Side-chain substitutions in a minibinder against an integrase DNA-binding domain

The site on this target, an integrase DNA-binding domain-containing protein from Xanthomonadaceae, poses a mixed chemical problem. Its strands and loops place positively charged arginines and exposed backbone groups beside tyrosine, methionine and small nonpolar residues. A binder has to cover this surface while compensating the polar groups that it takes away from water.

The target sequence is: MLTDTKLRSLKPRASVYRMADCTGLAIEVRPTGSKQWRCRYRFAGKANMAALGEYPSMSLQQARAERDRLRALLKGG

The starting binder, of 88 residues, is: GEEEEDAEEDVLDHFEFLVERILKKGLSKKEMEELMENQVESAYEIVKNFSKKTGKRIAKKILKKKPKNPIKRLLQRLFIKRILKKMQ

Computed backbone of the complex, before any changes:
């Protein structure tokens, strides 16, 4: 699982990469240094990744809440 | 249960992301190795939240489906091997 300490320590790399939190939530670190929240969802039987917002303007707690909201909406149909 | 299924999907997400990036042109050998290490680290962070036995089972779940693409098959084997090594 991610922590704020871990999130602040993530450095840009030559390629975009992702670090998992849990339950479909991950932080995507772009070569520019941008840190963007990504969340797995399923629609019409296809798995996709949604962009939820950017760290740190969207906090770890906020990203987890938005992931939970998205999962509840899609599980409900 | 449900936590294990979510973790299996998360590990698969990070493997599929790795494959997508490597099969997409534009990465050097060094860059592909760096990406492999980053995605292995991410997957390890998922499975280390479980007991060692359960975490190994979650990581190995990907091996149940054998890809037809030989590059993806090689990446699958390397990805899982490196996760299991970190769990030792």

All structures and effects are computed, not measured, and each effect comes from comparing predicted interfaces. The binder meets the site mainly through its first and second helices. Each variant carries one substitution in the binder and is compared with the reference, the best design so far, which is initially the starting sequence.

Once E34->D is in the sequence, predicted affinity is lower. Binder E34, on the second helix, rests against target R13, whereas aspartate loses that contact and only grazes target A14. The charge is the same, so the shorter reach is a likely cause. Elsewhere, binder E9 gains a backbone hydrogen bond with target R40, and binder R21 loses its hydrogen bond to target S15.

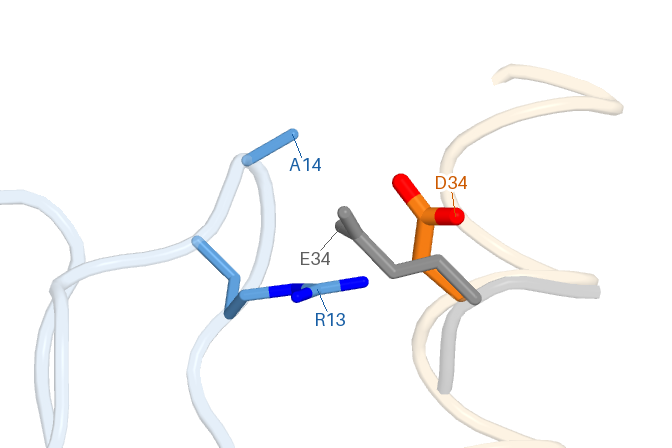
E34->D beside target R13 and A14, with the old side chain in gray, the new one in orange and target residues in blue. The close-ups each come from a single predicted structure, whose polar contacts are dashed; the text follows the consensus of the predictions, so the two can differ.

The binder carrying Q39->E falls far short of the reference in predicted binding. Q39, also on the second helix, hydrogen-bonds to the backbone of target R18, and with glutamate the complex cannot be placed reliably. The two side chains have nearly the same shape, but a carboxylate cannot donate a hydrogen bond as an amide does. Losing that donor, and pressing a charge against the strand, may explain the result.

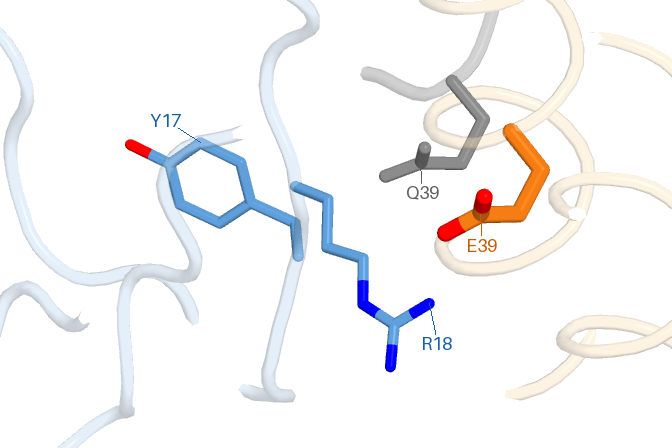
Q39->E with target Y17 and R18.

R21->Q renders the binder neither more nor less potent in the model. R21, on the first helix, hydrogen-bonds to target S15 and lies against target V16. Glutamine keeps only the V16 contact, which suggests that the hydrogen bond and the positive charge add little. The reference stays unchanged, as it does after any tie.

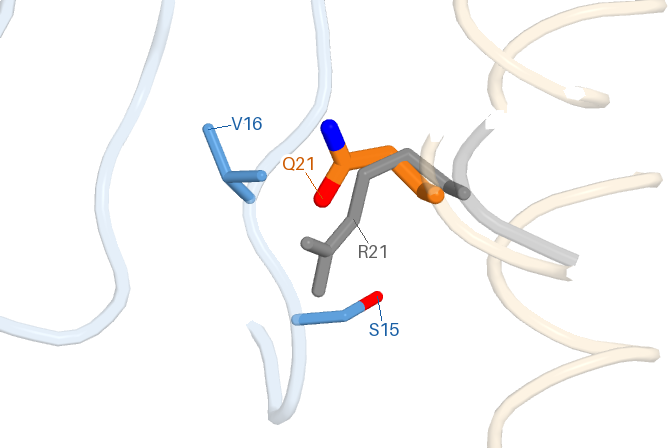
R21->Q with target S15 and V16.

Against the reference, D10->T likely loses on predicted binding, and by a wide margin. From the first helix, D10 hydrogen-bonds to the backbone of target T23 and G24, touches T23 and forms a salt bridge with target R40. The threonine variant has no dependable binding geometry. A neutral, branched side chain presumably cannot replace a carboxylate that serves both the loop backbone and the arginine.

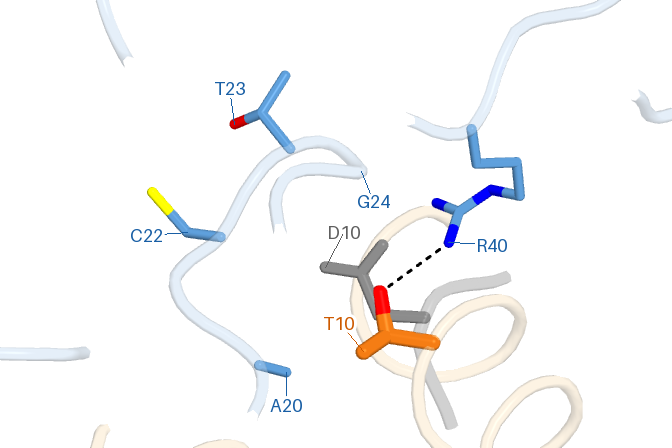
D10->T with target A20, C22, T23, G24 and R40.

With E9->G in place, affinity is expected to drop. E9, on the first helix, lies along target R40 and forms salt bridges with R40 and R42, while glycine retains only a faint contact with R40. Binder D6 gains a backbone hydrogen bond with R40, and binder D10 loses its nonpolar contact with target T23. The missing charge is a plausible cause, although glycine also tends to destabilize helices.

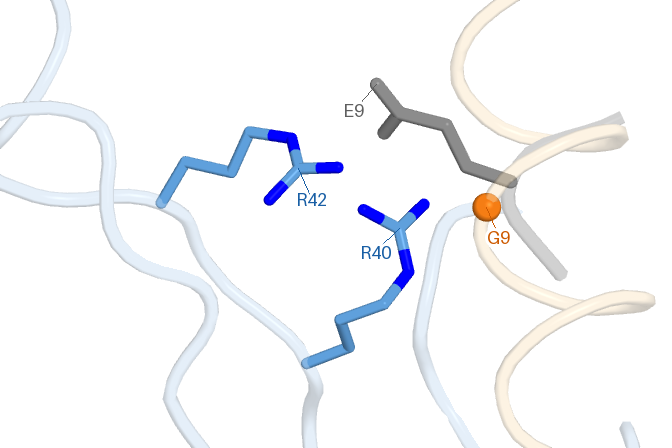
E9->G with target R40 and R42.

The variant with H14->Q outperforms the reference in predicted binding. H14, on the first helix, sits against target R18, M19 and A20, whereas glutamine only brushes R18 and A20. Binder D10 gains contact with target C22, while binder D6 and D10 lose their nonpolar contacts with target T23 and binder R21 loses its bond to target S15. These contacts do not readily explain the gain, though a flexible amide may fit beside the strand more easily than a rigid ring. This variant becomes the reference, and Q14 is carried forward.

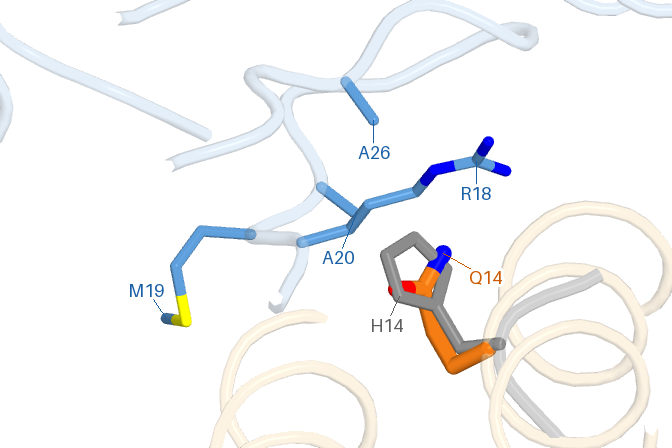
H14->Q with target R18, M19, A20 and A26.

N38->W leaves the binder's modelled potency about where it was. In the new reference, N38 on the second helix hydrogen-bonds to target R13 and contacts target Y17. Tryptophan lies against both but gives up the hydrogen bond. Binder E34 also loses its contact with R13 and its bond to the backbone of target A14, and binder E41 loses its salt bridge with target K6. The added nonpolar surface may be offset by the disturbance a bulky ring causes to its neighbors.

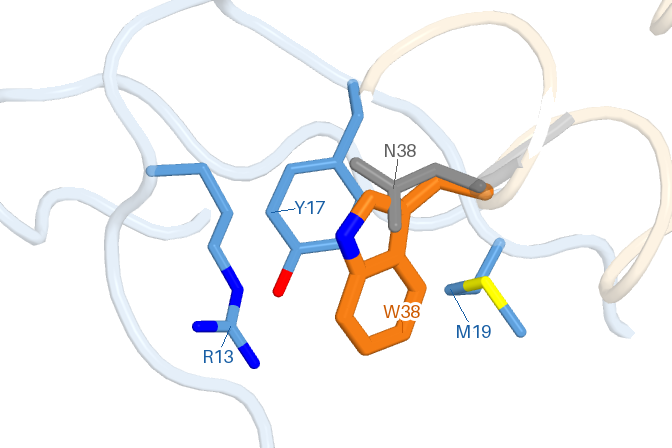
N38->W with target R13, Y17 and M19.

Compared with the reference, N49->V likely ties on computed binding. N49, on the second helix, has only a marginal contact with target M1, and valine makes no persistent contact with the target. The position appears too peripheral for a nonpolar side chain of this size to help.

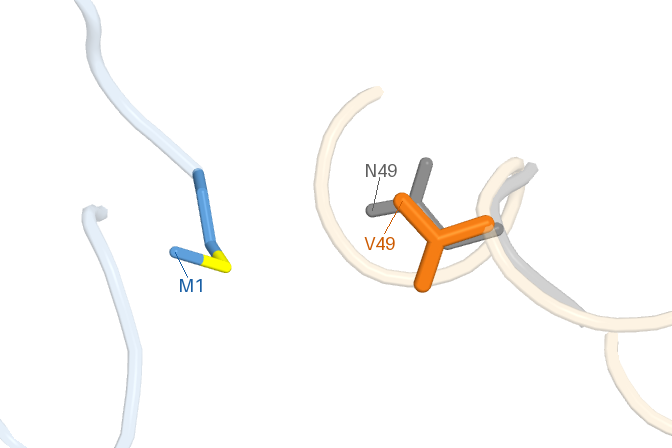
N49->V with target M1.

Once E41->L is introduced, predicted affinity is essentially unchanged. E41, on the second helix, forms a salt bridge with target K6 and touches target M19, and leucine maintains neither interaction. The salt bridge may be worth little because water competes well for charged groups at the rim of an interface.

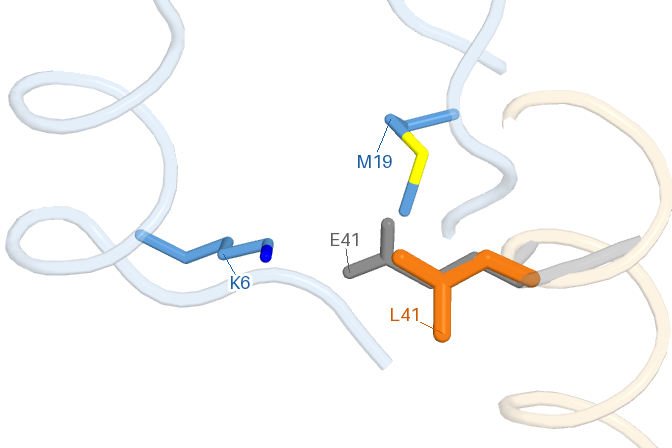
E41->L with target K6 and M19.

A binder bearing F17->W is predicted to underperform the reference. F17, on the first helix, lies across target V16, Y17 and R18. Tryptophan keeps V16 and R18 but loses target Y17. Binder R21 also comes away from V16, while binder D6 regains target T23. The larger ring seems to fit this stretch of strand less well, so more aromatic surface does not bring better contact.

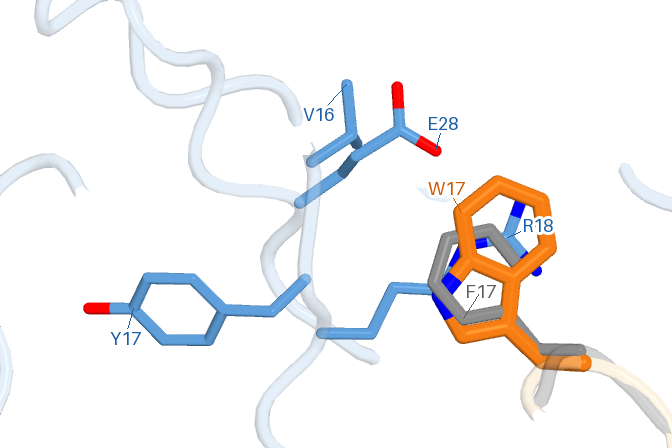
F17->W with target V16, Y17, R18 and E28.

E41->W makes the binder no more and no less potent, according to the prediction. Tryptophan keeps the contact that glutamate has with target M19 but cannot form the salt bridge with target K6. Together with the leucine variant, this suggests that position 41 tolerates quite different side chains and that neither interaction is decisive.

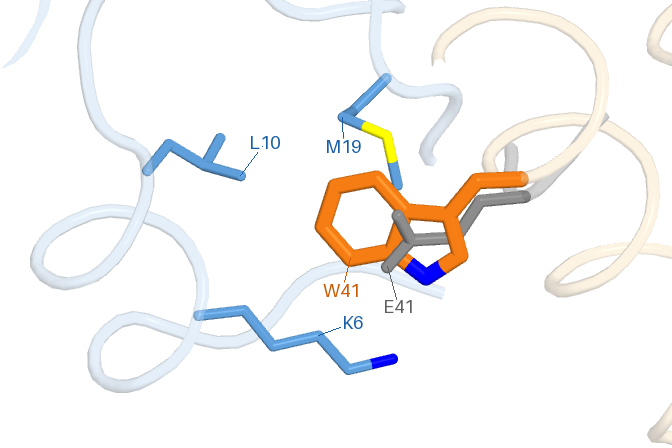
E41->W with target K6, L10 and M19.

Set against the reference, S42->K likely loses heavily on predicted binding. S42, on the second helix, sits against target M19 and hydrogen-bonds to the backbone of target A20. With lysine, the model finds no trustworthy arrangement of the complex. Serine is short, so the helix must come close to the strand here, probably leaving no room for a long, charged side chain.

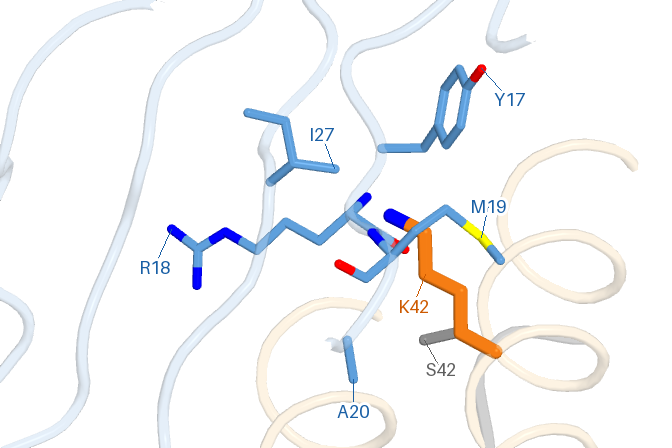
S42->K, laid onto the earlier design's pose, with target Y17, R18, M19, A20 and I27.

With N49->G in the sequence, computed affinity stays about the same. The slight contact between asparagine and target M1 disappears, and glycine adds none. As with valine, the result indicates that this side chain contributes little to the interface.

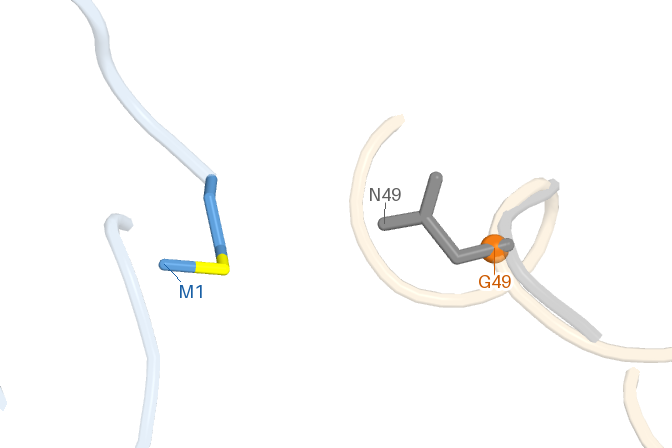
N49->G with target M1.

The binder carrying P67->A matches the reference in modelled binding. Position 67 lies in a binder loop, where neither proline nor alanine makes lasting contact with the target. Any added flexibility in that loop appears not to affect the binding face.

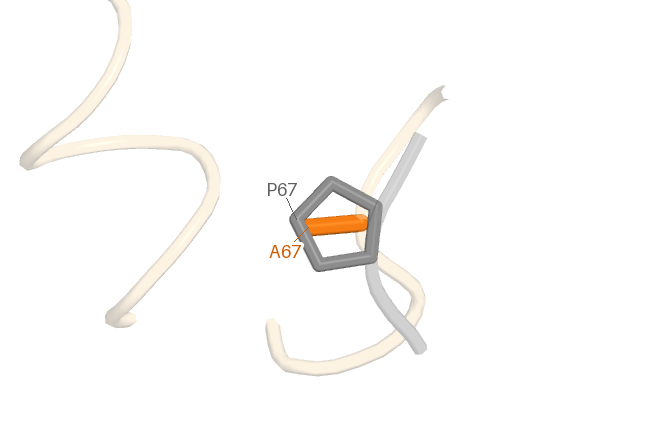
P67->A, with no target residue close enough to be drawn.

E9->D renders the binder about equally potent in the prediction. Aspartate keeps the contact and salt bridge that glutamate makes with target R40, but loses the salt bridge with target R42. Binder D6 gains contact with target T23, and binder N38 with target R13. Read alongside the glycine variant, this suggests that an acid at R40 matters more than the extra reach to R42.

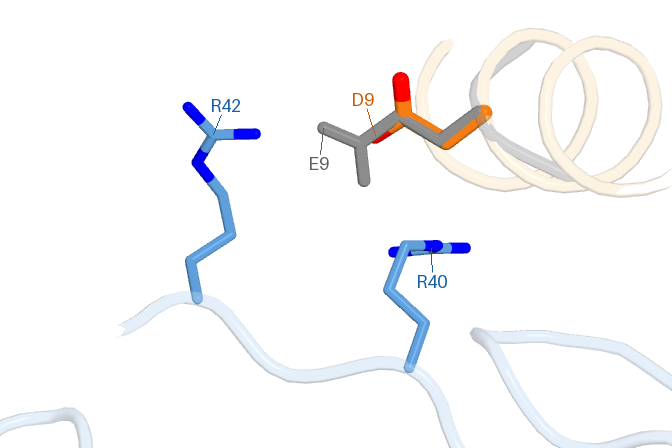
E9->D with target R40 and R42.

Relative to the reference, E34->V likely loses on predicted binding. Here E34 lies against target R13 and hydrogen-bonds to the backbone of target A14. Valine cannot make that bond and only skims R13, although binder D10 regains nonpolar contact with target T23. Both aspartate and valine are shorter than glutamate, which supports the inference that this position needs reach and that charge alone is not enough.

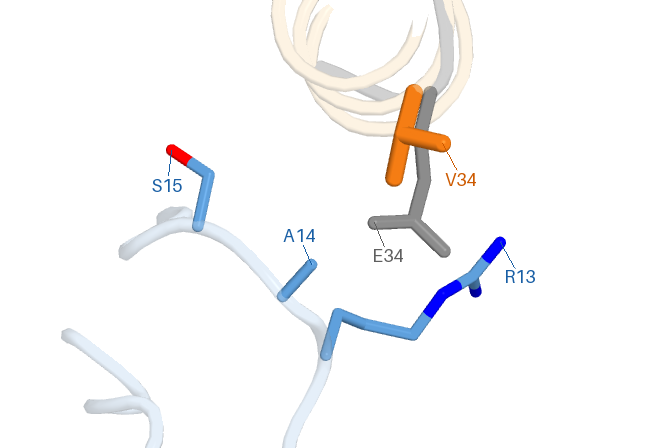
E34->V with target R13, A14 and S15.

Once N38->I is in the sequence, predicted affinity is higher. Isoleucine trades the hydrogen bond between asparagine and target R13 for nonpolar contact with R13, and it keeps the contact with target Y17. Binder D6 gains contact with target T23, binder L27 reaches target S15, and binder R21 recovers its hydrogen bond to S15. Binder E34 loses its bond to the backbone of target A14 but stays against R13, which it does not do in the tryptophan variant. A medium-sized hydrophobic group may therefore cover the tyrosine ring and the arginine's carbon chain without crowding its neighbors. This variant becomes the reference, carrying both Q14 and I38.

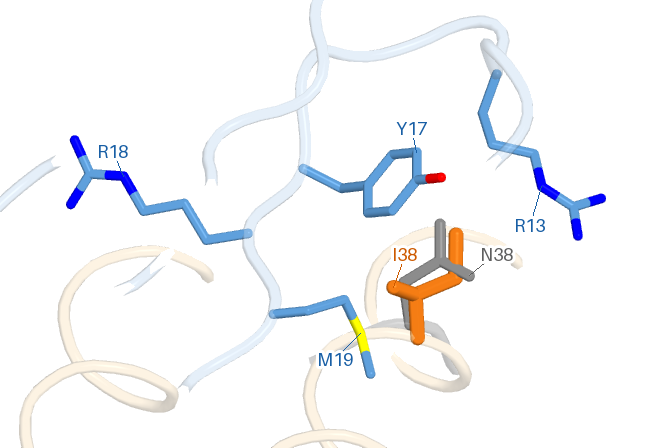
N38->I with target R13, Y17, R18 and M19.

The variant with D13->S is predicted to bind far more weakly than the reference. D13, on the first helix, lies against target R40 and forms a salt bridge with it, whereas serine only grazes target R40 and M49. Binder D10 loses its contact with target C22, and binder D6 gains a backbone hydrogen bond with R40. The size of the loss suggests that the neighboring acids cannot stand in for this carboxylate.

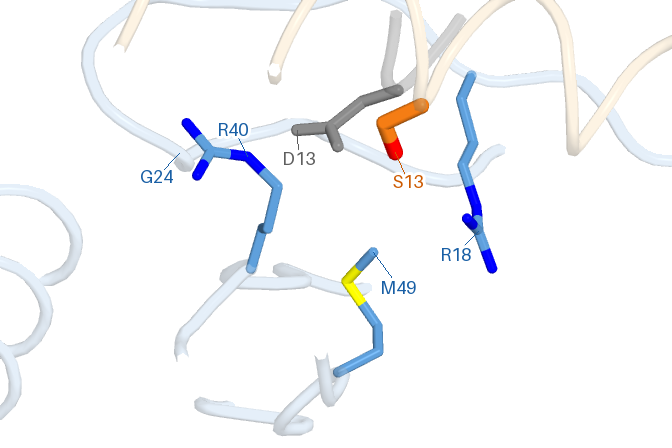
D13->S with target R18, G24, R40 and M49.

The best design overall is H14->Q/N38->I. It has a confidently modelled interface and is predicted to bind far better than the starting design.

Its sequence is: GEEEEDAEEDVLDQFEFLVERILKKGLSKKEMEELMEIQVESAYEIVKNFSKKTGKRIAKKILKKKPKNPIKRLLQRLFIKRILKKMQ

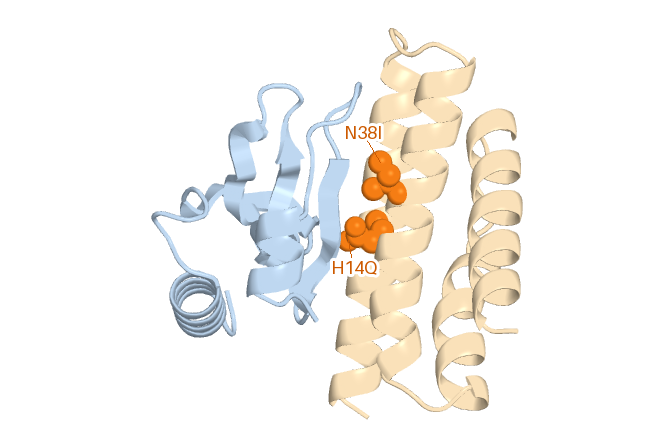
The final complex, with the target in pale blue, the binder in pale orange and the side chains that differ from the start as orange spheres.

For this target, the predictions favor an acidic cluster on the binder's first helix facing target R40. Binder D10 and D13 matter most, with D10 also engaging the backbone of target T23 and G24, while position 9 accepts either glutamate or aspartate. On the second helix, they favor a neutral amide at binder Q39 and a small hydroxyl side chain at binder S42, which bond to the backbone of target R18 and A20, respectively.

Around target V16, Y17 and R13, the predictions favor nonpolar side chains of moderate size, with phenylalanine at binder position 17 and isoleucine at 38, supported by a long glutamate at 34 that forms a salt bridge with R13 in the final model. Glutamine is preferred to histidine at binder position 14, and positions 21, 41, 49 and 67 tolerate the substitutions tried. The changes to avoid are removing the acids that face target R40, placing a charge at binder position 39 or a long charged side chain at 42, shortening the side chain at 34 and enlarging the ring at 17.